Nanobody design against small ribosomal subunit protein uS8c

The target was small ribosomal subunit protein uS8c from Palmophyllaceae.

Target sequence: MITDPIADILTRIRNSIARKHPFVILPLTKYAKIFAKILLDEGYILTVDEQFNENKKILILFLKYKYENKQKVSIFTSLKRISRPGLRVYINHKNIPYVLGGMGIAIISTSQGIFSDRKARQLNLGGELLCTIW

Starting nanobody, numbered sequentially along the chain: QVQLVESGGGLVQPGGSLRLSCAASGFTISDAPMGWYRQAPGKQRELVARFISGYPSFYADSVKGRFTISGDNAKNTVYLQMNSLKPEDTAVYYCNAIVVLDSDYEGPDYYWGQGTQVTVSS

Computed backbone of the complex, before any changes:
């Protein structure tokens, strides 16, 4: 049983990055699908392959890398869990952070769904600050 | 150059067994999701089984319990063991790999073998 599904997703991504693996495998869950969609739309991953979503399937995230001085480096610099069970962090729409001056993202759970900081501002929705990514 | 070569197809009676092989070159099977797809006449190609090294294999409901996918990293080969074959399993079976050869912005590419015919009839 996964006690913090969001932390689990971030950990799996970090572990794959540490290995410089071409992809990461996530269980096909509501959180994983939403996270993958946000990461794809924000340009952090190459693509998502949703394998058999009706039968306990998996989600395959194909990771982005770049080359700096002939060295393979992840597009991700930081994946930080903010709000967690036992210590929730809530923000109103006026206090949604700009991660790395707007170059990164925050992911926020609102009354209307889970969105990026950009989308949450558009909707004037605050909520639980789940994580930051840059 | 990525290449997938299937073998092991043929004609078999209902209830019989076949073992399909997919020999891969140009990449390491442990670095790519591998799969077997099939396409019956007049139907779209469908995923039958997925092999990802170090992860539990996946099976379509129609073949669960009858088919087993496995990999041999030393031979760089993926197998599909097909038992208790039924007429509805008749199709061309294709090996597939999702390979990232260029990690910058070109994304994964889907590679396919030529296919091997499996015919189940009395």
């Amino acid at each position: 049983m996964i006690t913090d599904p969001i932390a689990d997703i971030l950990t799996r991504i970090r572990n794959s990055i540490a290995r410089k693996h071409p992809f990461v495998i996530l269980p096909l869950t509501k959180y994983a699908k939403i996270f993958a969609k946000i990461l794809l739309d924000e340009g952090y991953i190459l693509t998502v392959d949703e394998q058999f979503n009706e039968n306990k399937k998996i989600l395959i995230l194909f990771l982005k890398y770049k080359y700096e001085n002939k060295q393979k480096v992840s597009i991700f610099t930081s994946l930080k869990r903010i709000s967690r069970p036992g210590l929730r962090v809530y923000i109103n729409h006026k206090n949604i952070p700009y991660v790395l001056g707007g170059m990164g993202i925050a992911i926020i759970s609102t009354s209307q769904g889970i969105f990026s900081d950009r989308k949450a501002r558009q909707l004037n929705l605050g909520g639980e600050l789940l994580c930051t990514i840059w | 150059q990525v290449q997938l070569v299937e073998s092991g197809g043929g004609l078999v009676q209902p209830g019989g067994s076949l073992r399909l092989s997919c020999a891969a070159s140009g990449f390491t099977i442990s670095d790519a999701p591998m799969g077997w797809y099939r396409q019956a006449p007049g139907k779209q190609r469908e995923l039958v089984a997925r092999f990802i090294s170090g992860y539990p294999s996946f099976y379509a409901d129609s073949v669960k319990g009858r088919f087993t996918i496995s990999g041999d990293n030393a031979k760089n080969t993926v197998y599909l063991q097909m038992n208790s074959l039924k007429p509805e399993d008749t199709a061309v079976y294709y090996c597939n790999a999702i390979v990232v050869l260029d990690s910058d912005y070109e994304g994964p590419d889907y590679y396919w073998g030529q296919g091997t015919q499996v015919t189940v009839s009395s």

All structures and binding effects described here were predicted by computation, and none was measured.

Round 1. Asparagine in place of Ser57, in the binder's CDR2, was predicted to be neutral. Neither residue kept a lasting contact with the target, so there was probably little to gain or lose. The starting nanobody remained the best design so far.

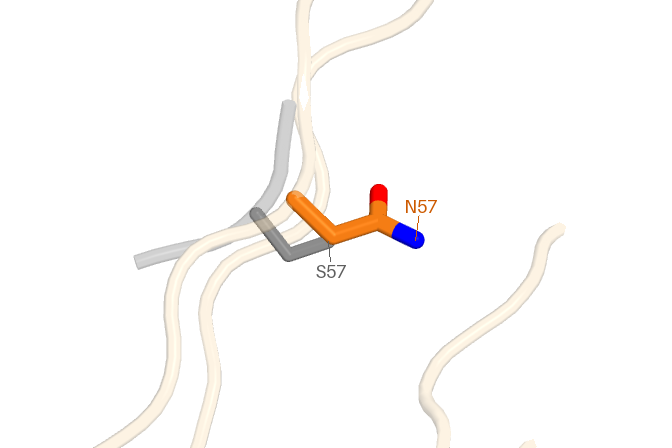
Asparagine in place of binder Ser57, with the old side chain gray and the new one orange; target residues, blue in these close-ups, are too distant to appear here. These views use one predicted model apiece and draw its polar contacts as dashes; the text goes by what most predictions agree on, which may be fewer bonds.

Round 2. Isoleucine in place of Pro33, in CDR1, made no appreciable difference in silico. The proline rested against a hydrophobic patch formed by target Phe23, Ile60 and Phe62. Isoleucine, also nonpolar, kept the contacts with Phe23 and Ile60, though not with Phe62. The replacement was not carried forward.

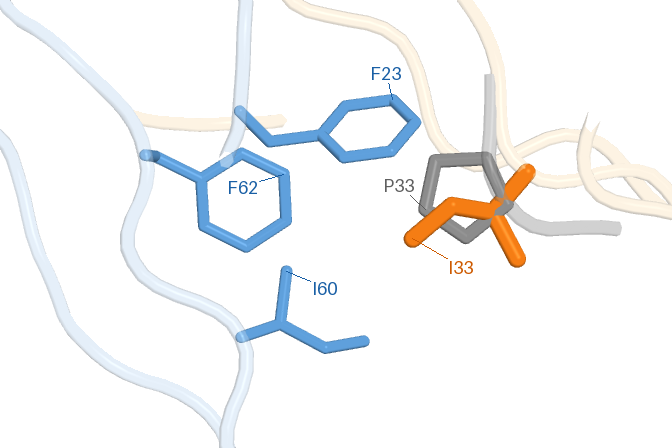
Isoleucine in place of binder Pro33, with target Phe23, Ile60 and Phe62.

Round 3. With leucines in place of both Asp104 and Tyr105, in CDR3, the variant outperformed the starting design in silico. Binder Asp104 had grazed target Tyr65, whereas Leu104 had no regular partner. Binder Tyr105 had lacked a lasting contact, and Leu105 only brushed target Leu46, against which binder Val100 now also settled. These modest changes did not clearly explain the gain, and this round could not divide the credit. Both leucines entered the best design so far.

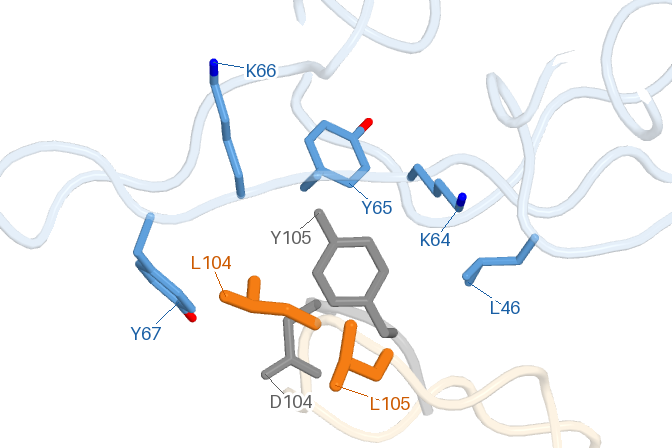
Leucines in place of binder Asp104 and Tyr105, with target Leu46, Lys64, Tyr65, Lys66 and Tyr67.

Round 4. Glutamate in place of Asp102, in CDR3, was predicted to be neutral. The aspartate had only skimmed target Tyr67, while glutamate, longer by a methylene group, formed a hydrogen bond to it. The cost of ordering a more flexible side chain may have offset that bond. Asp102 stayed.

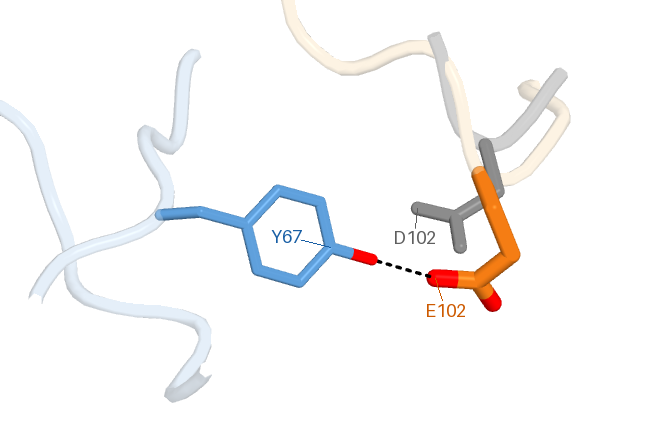
Glutamate in place of binder Asp102, with target Tyr67.

Round 5. Aspartate in place of Ala32, in CDR1, together with tyrosine in place of Arg50, in CDR2, was predicted to be strongly deleterious. Binder Ala32 had lightly touched target Phe23, and binder Arg50 had hydrogen-bonded to target Gln51. The variant could not be placed reliably on the target, so its contacts were unknown. A charge beside the hydrophobic patch or the loss of the arginine's bond could have been responsible, and both replacements were dropped.

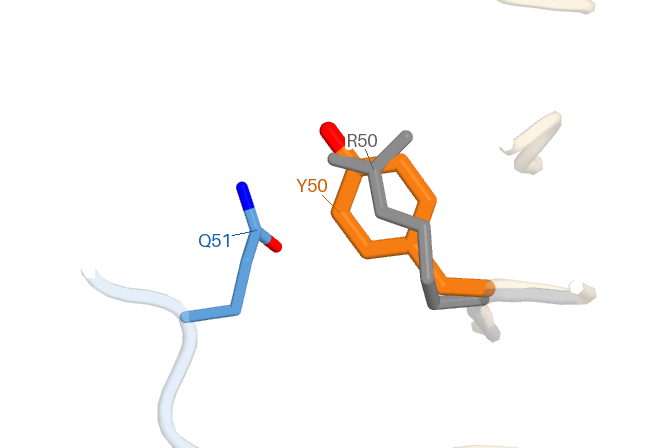
Tyrosine in place of binder Arg50, with target Gln51 and the variant superimposed on the earlier design's pose.

Round 6. Threonine in place of Tyr59, in CDR2, left the variant level with the best design so far in silico. A glancing contact with target Asn53 gave way to an equally faint one with target Asn55. Nearby, binder Pro56 came to rest against target Glu54, while binder Phe58 lost contact with target Ile58. The shifts may have roughly cancelled, and Tyr59 was retained.

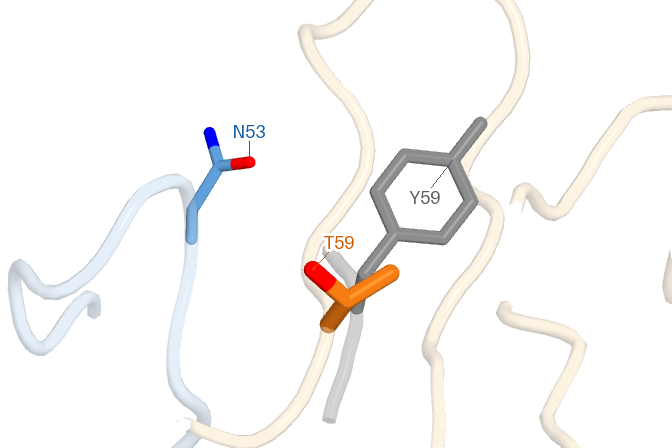
Threonine in place of binder Tyr59, with target Asn53.

Round 7. Arginine in place of Ile98, in CDR3, was predicted to be beneficial. Isoleucine had lain against target Phe62, and arginine preserved that contact while adding a salt bridge to target Asp49. Arginine probably suited this site because it combines a long hydrocarbon stem, able to lie along an aromatic ring, with a positive tip that can pair with a neighbouring carboxylate. Arg98 joined the two leucines in the best design so far.

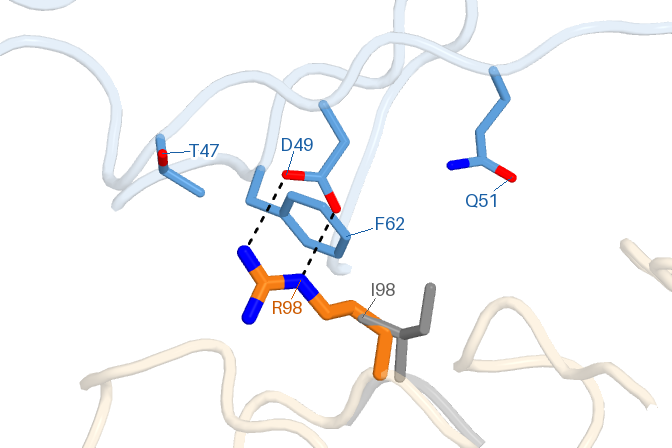
Arginine in place of binder Ile98, with target Thr47, Asp49, Gln51 and Phe62.

Round 8. A variant with isoleucine in place of Pro33, in CDR1, and tyrosine in place of Phe58, in CDR2, outperformed the best design so far in silico. Ile33 covered target Phe23, Ile60 and Phe62, as the proline had. Binder Phe58 had leaned on target Asn53, whereas Tyr58 lay against target Phe52. Binder Arg50 gained a hydrogen bond to the backbone of that phenylalanine, binder Pro56 met target Glu54, and binder Val100 left target Phe62. Since Ile33 alone had been neutral in round 2, a better seated CDR2 was a plausible explanation, but Tyr58 was never tested alone. Both replacements were carried forward.

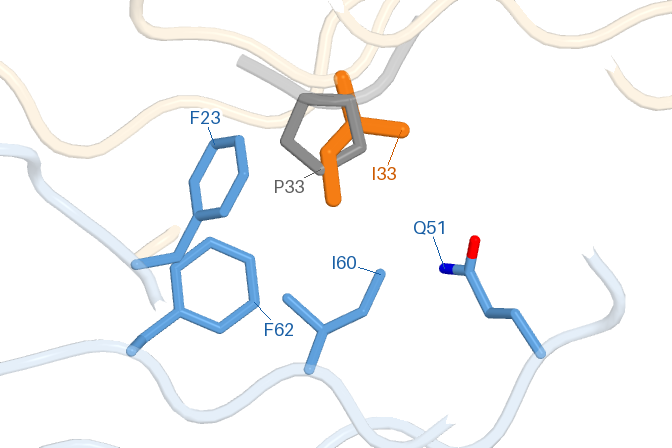
Isoleucine in place of binder Pro33, with target Phe23, Gln51, Ile60 and Phe62.

Round 9. Proline in place of Ile33, in CDR1, combined with tryptophan in place of Leu105, in CDR3, underperformed in silico. The proline reached the same hydrophobic patch as the isoleucine. Binder Leu105, however, had by now nestled among target Tyr65, Lys66, Tyr67 and Lys72, and tryptophan merely grazed target Leu46. Binder Asp102 lost its backbone hydrogen bond to target Tyr67 and its salt bridge to target Lys72. New contacts from binder Val100, Ser103 and Leu104 to target Phe62, Tyr65 and Lys66, respectively, apparently did not compensate. The bulky indole may have displaced the loop, although its effect was not isolated. Neither replacement was kept.

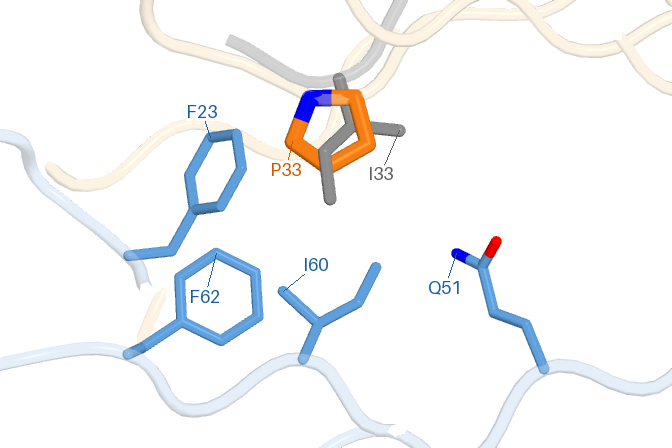
Proline in place of binder Ile33, with target Phe23, Gln51, Ile60 and Phe62.

Round 10. Lysine in place of Leu105 was predicted to be strongly deleterious. It gave up the leucine's contacts with target Tyr65, Lys66, Tyr67 and Lys72 and found no stable alternative. The backbone bond from binder Asp102 to target Tyr67 also disappeared, although binder Arg98 and Val100 gained packing against target Asp49 and Phe62, respectively. A positive charge was probably unwelcome beside the target's lysines, where leucine had offered nonpolar surface. Leu105 stayed.

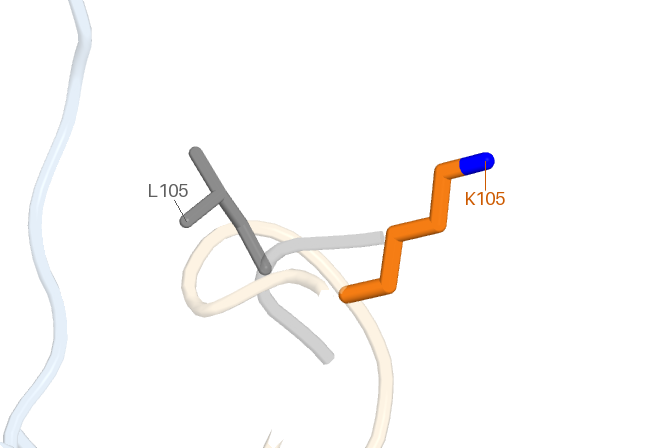
Lysine in place of binder Leu105, with the old binder superimposed on the new pose and no target residue near enough to show.

Round 11. For asparagine in place of Gly54, in CDR2, the prediction was neutral. Neither residue engaged the target consistently, and the loop appeared to accommodate a side chain here without profiting from it. The best design so far was unchanged.

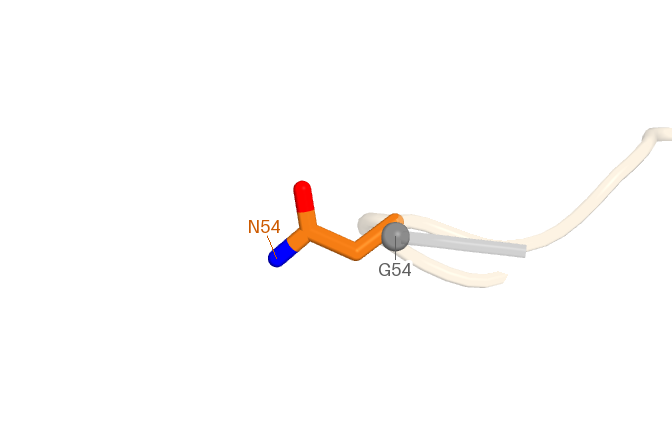
Asparagine in place of binder Gly54, with no target residue within drawing range.

Round 12. Aspartate in place of Leu104, restoring the starting residue in CDR3, performed about as well as the best design so far in silico. Neither side chain had a regular partner on the target. Binder Pro108 gained contact with target Leu46, while binder Leu105 lost contact with target Lys72. Tolerance of such different residues at position 104 suggested that the gain in round 3 had come mainly from position 105, though the surrounding design had since changed. Leu104 was retained.

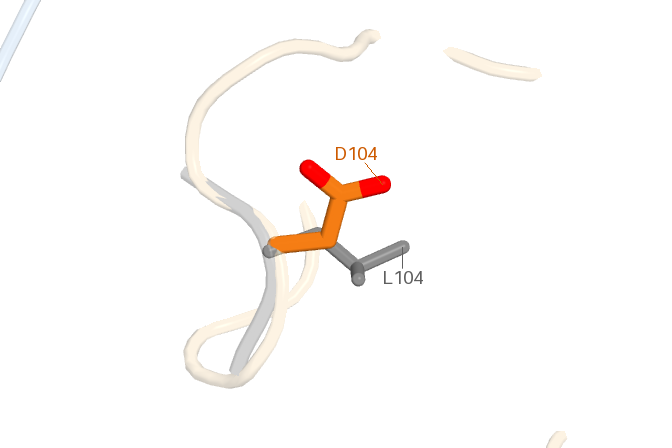
Aspartate in place of binder Leu104, with no target residue near enough to appear.

Round 13. Tyrosine in place of Pro56, in CDR2, was predicted to be deleterious. The proline had made a backbone hydrogen bond to target Asn53 and rested against target Glu54. Tyrosine instead lay against target Asn53 and Ile58, without that bond, and binder Arg50 lost its bond to the backbone of target Phe52. Proline's rigid ring may have held CDR2 in a shape that supported both bonds, and it was kept.

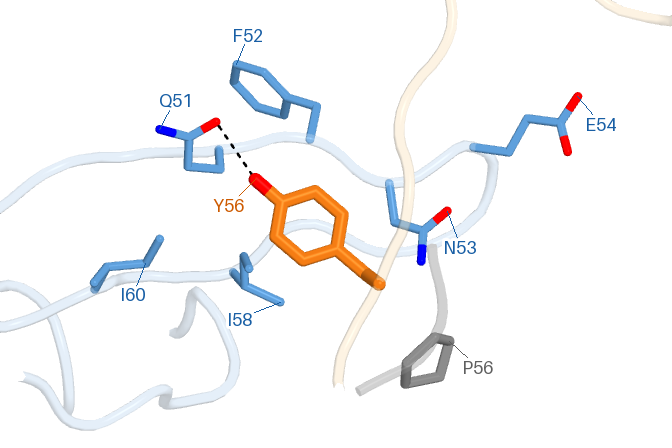
Tyrosine in place of binder Pro56, with target Gln51, Phe52, Asn53, Glu54, Ile58 and Ile60.

Round 14. With asparagine in place of Ser57, in CDR2, and glutamate in place of Asp102, in CDR3, the variant underperformed in silico. Asn57 brushed target Asn53 and Glu54, just as serine had. Glu102 kept the backbone hydrogen bond to target Tyr67 and the salt bridge to target Lys72, and added packing against that lysine. The contacts did not explain the decline. Each replacement had been neutral alone in an earlier design, so either the pairing or the changed background may have mattered. Both were discarded.

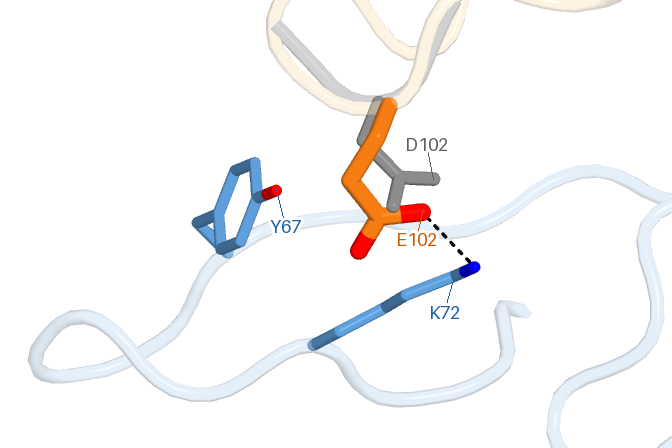
Glutamate in place of binder Asp102, with target Tyr67 and Lys72.

Round 15. Asparagine in place of Asp102 was predicted to be deleterious. Similar in size but uncharged, it retained neither the salt bridge to target Lys72 nor the backbone bond to target Tyr67. Binder Leu105 also came away from target Tyr65, Lys66 and Tyr67. Instead, binder Ser103 lay against target Tyr65, their backbones hydrogen-bonded, and binder Val100 returned to target Phe62. The negative charge therefore seemed to help position this whole stretch of CDR3. Asp102 stayed.

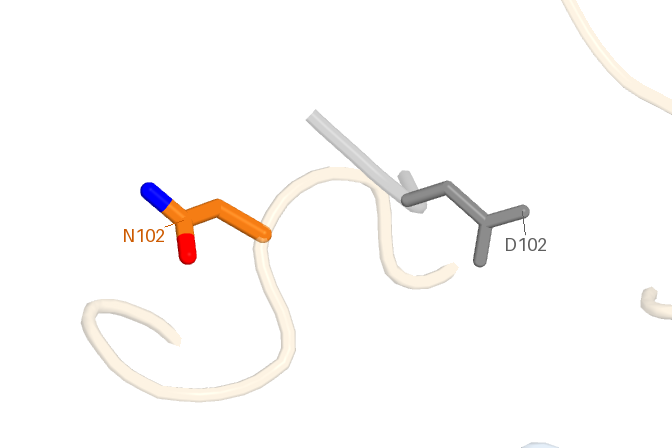
Asparagine in place of binder Asp102, with the old binder overlaid on the new pose and no target residue within drawing range.

Round 16. Aspartate in place of Leu105 underperformed the best design so far in silico. The contacts with target Tyr65, Lys66, Tyr67 and Lys72 gave way to a faint touch on target Leu46. Binder Leu104 moved against target Lys66 and Tyr67, but binder Asp102 lost its backbone bond to that tyrosine. Taken with rounds 9 and 10, this suggested that the site preferred a medium-sized nonpolar side chain to either charge, despite its lysines. The replacement was not adopted.

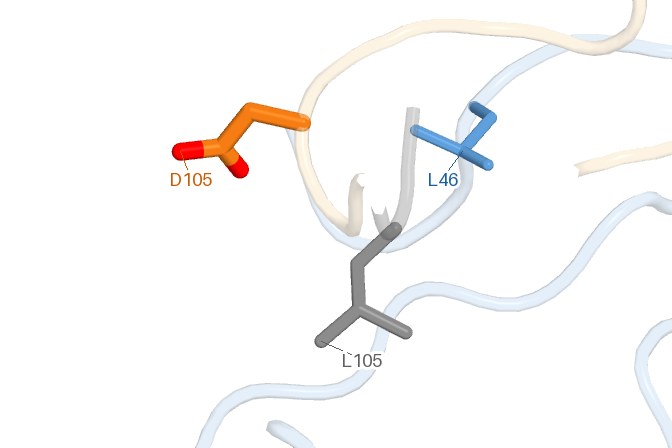
Aspartate in place of binder Leu105, with target Leu46 and the old binder overlaid on the new pose.

The best design overall came from round 8 and carried Ile33, Tyr58, Arg98, Leu104 and Leu105. It outperformed the starting nanobody by a wide margin in silico, and its interface was predicted with moderate confidence.

Final sequence: QVQLVESGGGLVQPGGSLRLSCAASGFTISDAIMGWYRQAPGKQRELVARFISGYPSYYADSVKGRFTISGDNAKNTVYLQMNSLKPEDTAVYYCNARVVLDSLLEGPDYYWGQGTQVTVSS

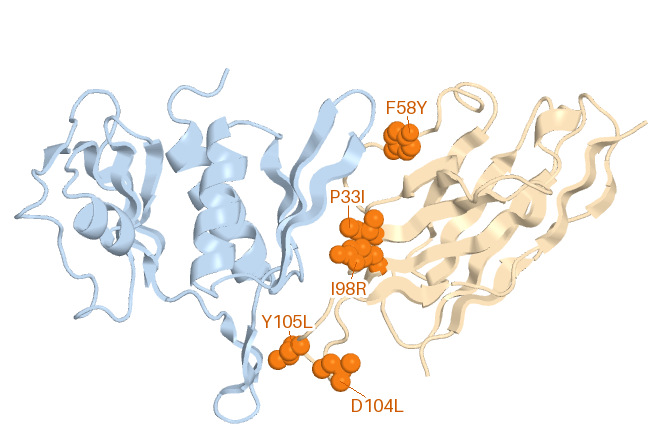
The whole final complex, with the target pale blue, the binder pale orange and the side chains that differ from the start as orange spheres.

The predictions favored a binder that covered the target's hydrophobic strand surface with nonpolar or aromatic side chains. Binder Ile33 sat on target Phe23, Ile60 and Phe62, where proline also fitted. Binder Ile52 and Tyr55 covered target Ile25, while binder Val100 and Pro108 met target Leu46 and Phe62, respectively, though these four positions were never varied. At the edge of the patch, a long, positive arginine at binder position 98 served both target Phe62 and Asp49.

In CDR2, the favored arrangement had Arg50 hydrogen-bonding to target Gln51 and the Phe52 backbone, Pro56 making a backbone bond to target Asn53, and Tyr58 against target Phe52. In CDR3, it had an acidic Asp102 paired with target Lys72 and an aliphatic Leu105 against target Tyr65, Lys66, Tyr67 and Lys72. Single replacements at binder positions 54, 57, 59 and 104 made little predicted difference.

The predictions argued against a charge at binder position 105, especially lysine, against removing the charge at 102, and against tyrosine at 56. They also disfavored three pairs of binder residues: Pro33 with Trp105, Asn57 with Glu102 and, most strongly, Asp32 with Tyr50.